# A nanobody against the C-terminal domain of GspG

The starting design was a 119-residue nanobody lying across the strands of its target, the type II secretion system protein GspG C-terminal domain-containing protein from Candidatus Amesbacteria. Nothing described here was made or assayed; the structures and binding effects are all computed.

Target sequence: MSIIGVLAGSTVLISISTNLQRGRDTKRKADLTAIQSALEIYRSDIGAYPAGTGTLSPTYMGTVPTDPKTKQAYAFTPAGTAYILCATLENPAGAYCVSNP

Starting nanobody: QVQLQESGGGLVQAGGSLRLSCAASGSTSSIFMMGWYRQAPGKLRELVAAITSGGTTLYADSVKGRFTISRDNAKNTVYLQMNSLKAEDTAVYYCNALSLLDGKINEYWGQGTQVTVSS

Folding the sequences together gives this model.
Amino acid sequence: MSIIGVLAGSTVLISISTNLQRGRDTKRKADLTAIQSALEIYRSDIGAYPAGTGTLSPTYMGTVPTDPKTKQAYAFTPAGTAYILCATLENPAGAYCVSNP
Amino acid sequence: QVQLQESGGGLVQAGGSLRLSCAASGSTSSIFMMGWYRQAPGKLRELVAAITSGGTTLYADSVKGRFTISRDNAKNTVYLQMNSLKAEDTAVYYCNALSLLDGKINEYWGQGTQVTVSS
């Protein structure tokens, strides 16, 4: 980063940061969709959702994706034949949650 | 940075009702999900019900239709209305909250409140 970028390019730095946040948020949403697909196959085989998304690997997903920034697992709250699965978005900041069909 | 305080537990006869409350204090603006778990002696802690800040609810199959979770977002308080109580509902009920701080998800637990259903 140059000194010029700090003073005159504050709009440029904000734009780059916003685009990186949107890219990570897009991945987060795609990851939740992929996890949901694996969860449905698991439920079809087992009759209930697993206690954690880690159980999906390797049989139902090769690797369970994690948050692209924090590297943490996405928040998964199962209840037998139902669940809530959440990601933490950056732009706008907040939780993005999906549930079983 | 979040403290959870449960109330409303007690002894009740089968078929009766109880209403549990859980008040959150501290850094509550980042809470995105609250809920109730329960643990009976010799059993694992299990989810009972959860509610997101957006109002999406989740219920264990064993309580669906009998229990209702609700949230007062202004008070950061969740309620569990428990109707048609059965002996198998006897457990310590724990409030749970998930919060988002600096991109990390944090989990908080209350101290628990005893619910005893007598026949």

Numbering runs sequentially along each chain, without an antibody scheme. In CDR1, Phe32 rested against the target's Cys86 and Ala95, and Met33 against Ile84. CDR2 also reached Ile84 through Thr52 and Leu58, while CDR3 met Thr88 through Leu100 and Ile105. From the framework, Leu47 covered the target's Thr77 and Ala79, and Asp61 hydrogen-bonded to Thr81. Each candidate carried one substitution and was compared with the parent sequence, the best design up to that point.

## The edges of the interface

With Y59D included, the binder was predicted to underperform the parent sequence. This CDR2 position only grazed the target's Ala79, whether as tyrosine or aspartate, so the contacts did not explain the loss. Tyr59 stayed.

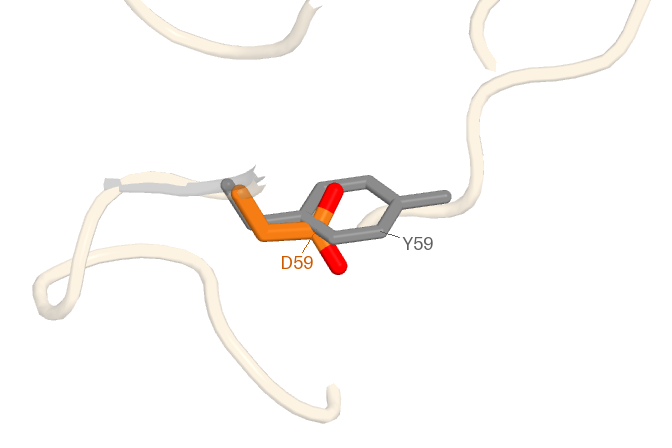
Y59D, with no target residue near enough to draw; close-ups show the old side chain in gray, the new one in orange and target residues in blue. Dashes in these pictures mark polar contacts in a single prediction; the text follows the consensus of the predictions, so the two can differ.

With G103L, the modelled association with the target seemed to improve. Gly103 in CDR3 had only brushed the target's Thr70 and Thr88, whereas leucine lay against the loop residues Lys69 and Glu90. Both are charged, but their aliphatic stems probably offered a surface that leucine could cover. This candidate became the parent sequence.

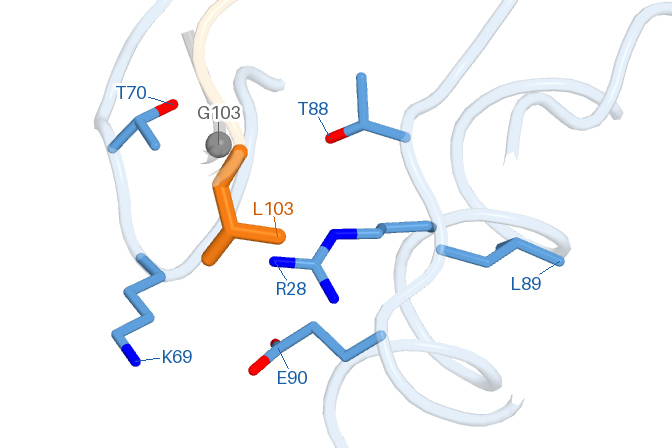
G103L among the target's Arg28, Lys69, Thr70, Thr88, Leu89 and Glu90.

## The CDRs over the target's strands

F32L was evaluated for its effect on binding, and the prediction was strongly unfavorable. The CDR1 phenylalanine had covered the target's Cys86 and Ala95; with leucine, the complex could not be placed reliably. Those small nonpolar residues may need the breadth of a ring, and Phe32 was kept.

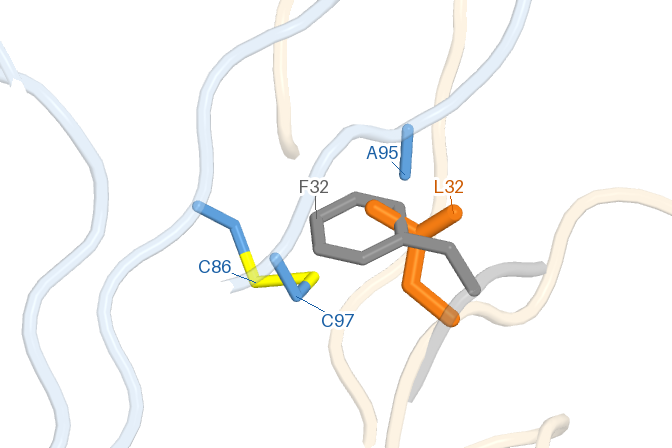
F32L beside the target's Cys86, Ala95 and Cys97.

T52Y was predicted to be highly unfavorable for binding. Thr52 in CDR2 had sat against the target's Ile84, and the tyrosine candidate yielded no dependable binding mode. A large ring plausibly had no room where Met33 and Leu58 also converged, so threonine remained.

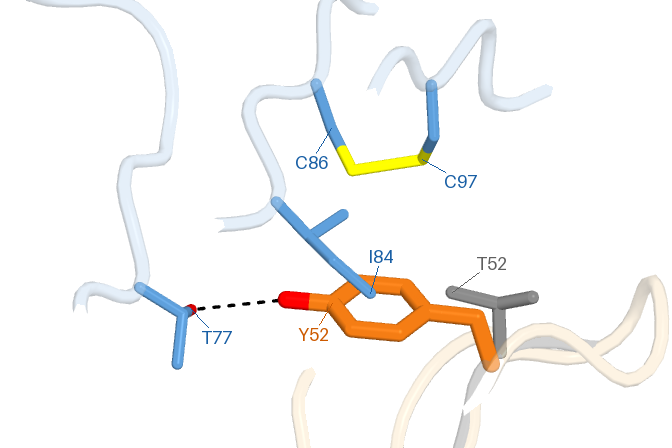
T52Y with the target's Thr77, Ile84, Cys86 and Cys97.

Carrying L100T, the binder was expected to outbind the parent sequence. Leu100 in CDR3 had touched the target's Thr88 and Gly94, and threonine kept only Thr88. Nearby, the binder's Leu103 picked up Thr88, while Ile105 exchanged Thr88 for Ala75. A shorter side chain may have let the loop settle more comfortably, and the substitution was carried forward.

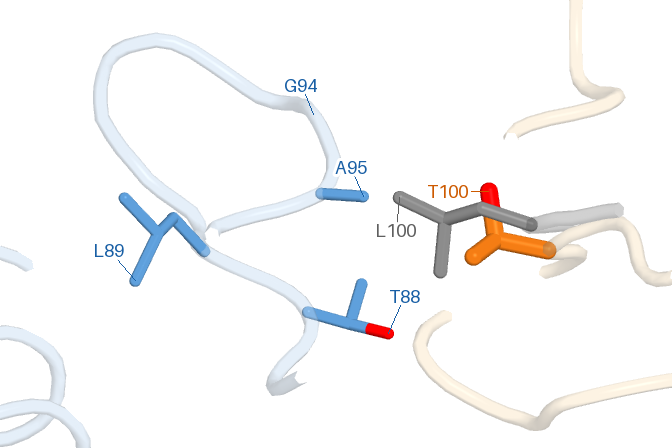
L100T near the target's Thr88, Leu89, Gly94 and Ala95.

With L58F, the predicted association deteriorated sharply. Leu58 in CDR2 had nestled among the target's Thr77, Ala79, Ala82, Tyr83 and Ile84, but the phenylalanine version had no trustworthy docked structure. The site appeared sensitive to shape, with hydrophobicity alone insufficient. Leucine was retained.

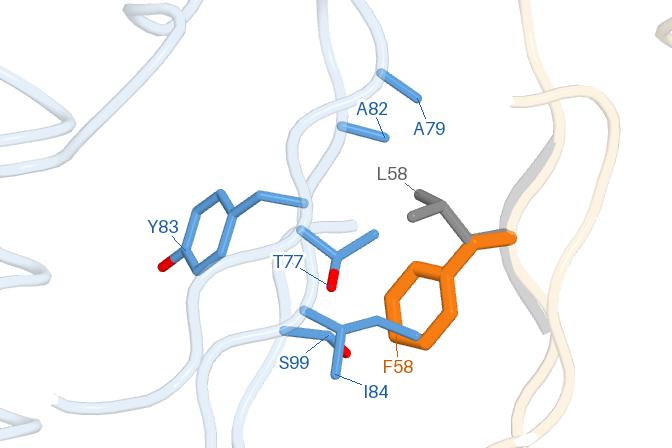
L58F laid onto the earlier design's pose, with the target's Thr77, Ala79, Ala82, Tyr83, Ile84 and Ser99.

For M33I, the computed call on binding was unfavorable. Met33 in CDR1 had pressed against the target's Ile84, whereas isoleucine merely skimmed Thr77, Ile84 and Cys86. The binder's Phe32 gained Ala75, but this apparently did not make up for losing methionine's reach and flexibility. The parent sequence stood.

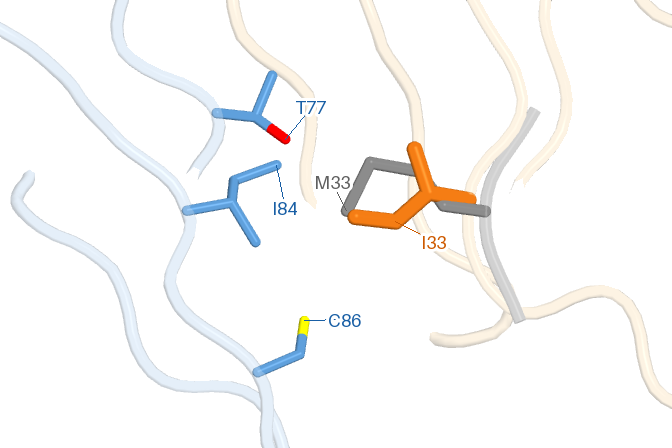
M33I facing the target's Thr77, Ile84 and Cys86.

F32R was very unfavorable for predicted binding and was discarded. Where phenylalanine had covered the target's Cys86 and Ala95, arginine left the nanobody's position uncertain. It presumably both removed the aromatic surface and brought a charge to a nonpolar patch.

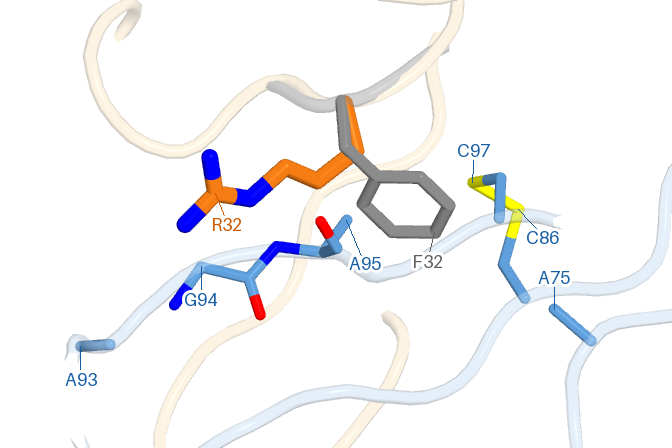
F32R overlaid on the earlier design's pose, with the target's Ala75, Cys86, Ala93, Gly94, Ala95 and Cys97.

## CDR3 near Gln72

With I105H in place, the binder was predicted to outbind the parent sequence. Ile105 in CDR3 had by then been making a backbone hydrogen bond to the target's Gln72 and touching Ala75. Histidine kept both and also leaned against Gln72, whose polar character may suit an imidazole ring. Elsewhere, the binder's Met33 gained Thr77 and Leu103 lost Thr88. This became the new parent sequence.

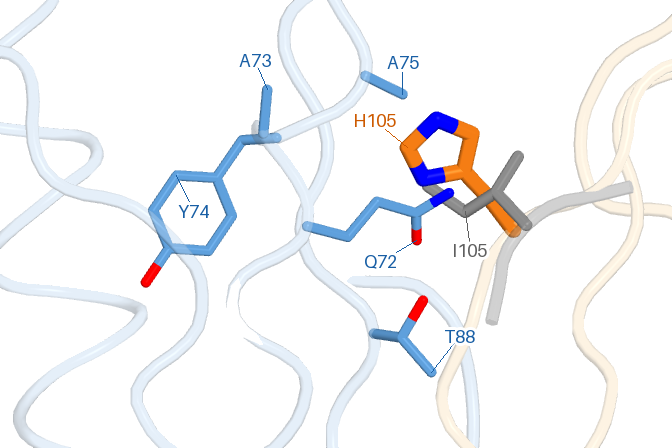
I105H alongside the target's Gln72, Ala73, Tyr74, Ala75 and Thr88.

## Around Ile84 and Cys86

With L58M, the modelled association seemed to worsen greatly. Methionine touched the same target residues as leucine, and the only contact lost was between the binder's Leu47 and the target's Ala79. That hardly accounted for so large a drop, although, taken with L58F, it suggested that leucine's compact, branched shape mattered. Leu58 stayed.

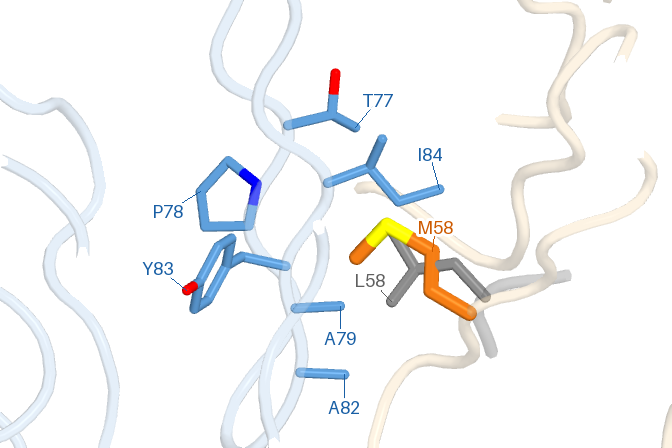
L58M among the target's Thr77, Pro78, Ala79, Ala82, Tyr83 and Ile84.

T52S was assessed as unfavorable for predicted binding. Lacking threonine's methyl group, serine made no consistent contact with the target. The binder's Thr56 reached Ile84 instead, and Met33 lost Thr77. With tyrosine apparently too large and serine too small, Thr52 was kept.

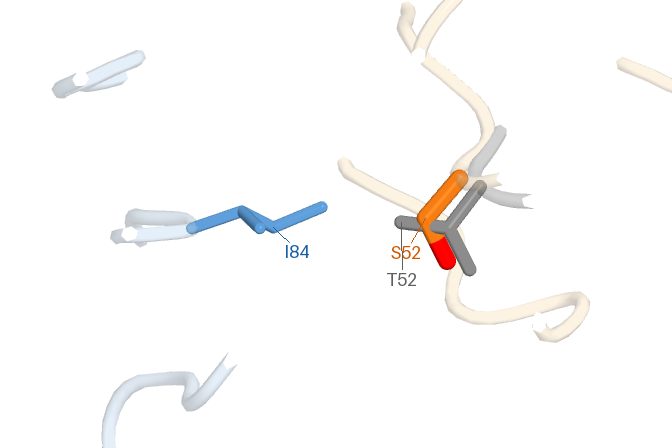
T52S next to the target's Ile84.

F32L, now tried in the updated parent sequence, was predicted to be strongly unfavorable for binding. This time the complex could be modelled, and leucine retained the target's Ala95 but lost Cys86. That supported the idea that a ring was needed to span both, and phenylalanine remained.

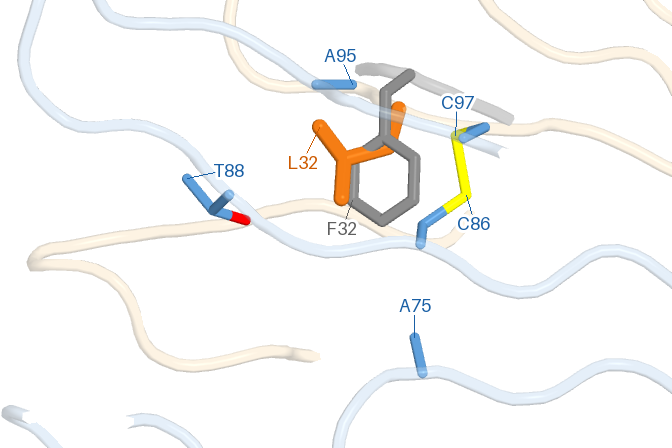
F32L with the target's Ala75, Cys86, Thr88, Ala95 and Cys97.

## CDR3 and the neighboring CDR1

With L103F included, the binder was expected to underperform the parent sequence. Leucine had bridged the target's Lys69 and Glu90, but phenylalanine held only Glu90, and the binder's adjacent Lys104 lost its contact with Thr70. The rigid ring probably fitted less well between these loops, so Leu103 was retained.

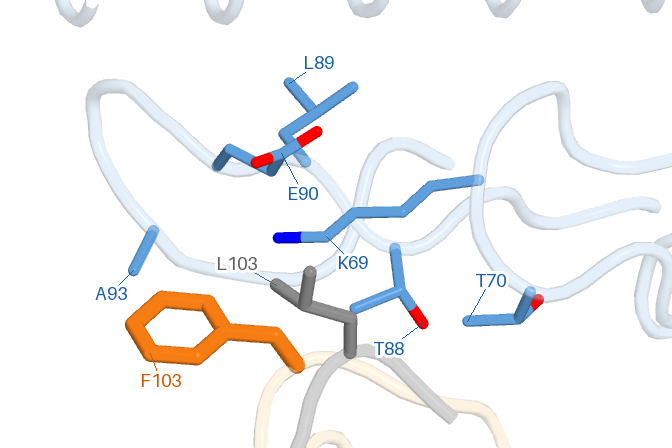
L103F amid the target's Lys69, Thr70, Thr88, Leu89, Glu90 and Ala93.

With L98M, the predicted association seemed to hold. Leu98 in CDR3 had only glancing contact with the target's Ala75 and Thr77. Methionine sat more firmly on Ala75, but the binder's Met33 lost Thr77, and the two effects may have cancelled. The substitution was not adopted.

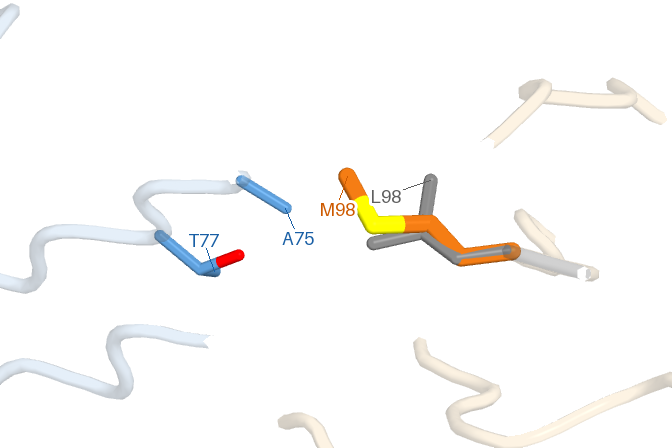
L98M opposite the target's Ala75 and Thr77.

F32V was evaluated next, and the computed effect on binding was severely unfavorable. Like leucine, valine kept the target's Ala95 and gave up Cys86. A new hydrogen bond from the binder's Thr100 to Thr88 evidently did not compensate for the missing ring, and Phe32 stayed.

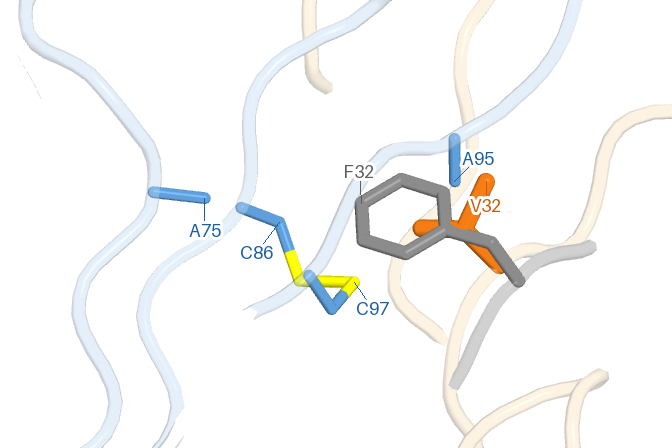
F32V near the target's Ala75, Cys86, Ala95 and Cys97.

T100V was neutral for predicted binding. Valine, nearly the same shape as threonine, rested against the target's Thr88 just as threonine had. The earlier gain over leucine therefore probably came from a compact, beta-branched side chain rather than from the hydroxyl. The parent sequence kept Thr100.

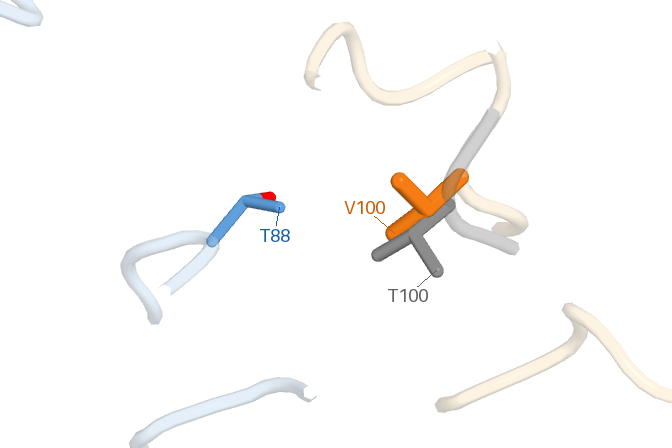
T100V against the target's Thr88.

## What the target wants from a binder

The best design combined G103L, L100T and I105H, all in CDR3. It was predicted to bind far better than the starting nanobody, and its interface was modelled with confidence.

Final nanobody: QVQLQESGGGLVQAGGSLRLSCAASGSTSSIFMMGWYRQAPGKLRELVAAITSGGTTLYADSVKGRFTISRDNAKNTVYLQMNSLKAEDTAVYYCNALSTLDLKHNEYWGQGTQVTVSS

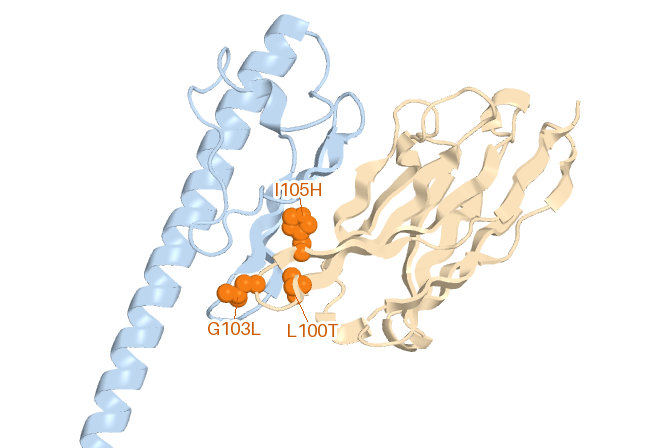
The final complex, with the target in pale blue, the binder in pale orange and the side chains that differ from the start as orange spheres.

The predictions favored closely fitted, largely nonpolar side chains over the target's strands. Phe32 spanned Cys86 and Ala95, and Leu58 filled the patch formed by Thr77, Ala79, Ala82, Tyr83 and Ile84. The target's Ile84 was best served by a long, flexible Met33 and a small, methyl-bearing Thr52. The framework contacts of Leu47 and Asp61 were present in the final design but were never varied.

In CDR3, the predictions favored threonine or valine at position 100 against the target's Thr88, leucine at 103 between Lys69 and Glu90, and histidine at 105 against Gln72 and Ala75. Position 98 accepted leucine or methionine. They argued against smaller aliphatic or charged residues at 32, rings at 52, 58 and 103, isoleucine at 33, serine at 52 and aspartate at 59. Even methionine at 58, which reached the same target residues as leucine, was predicted to be a costly exchange.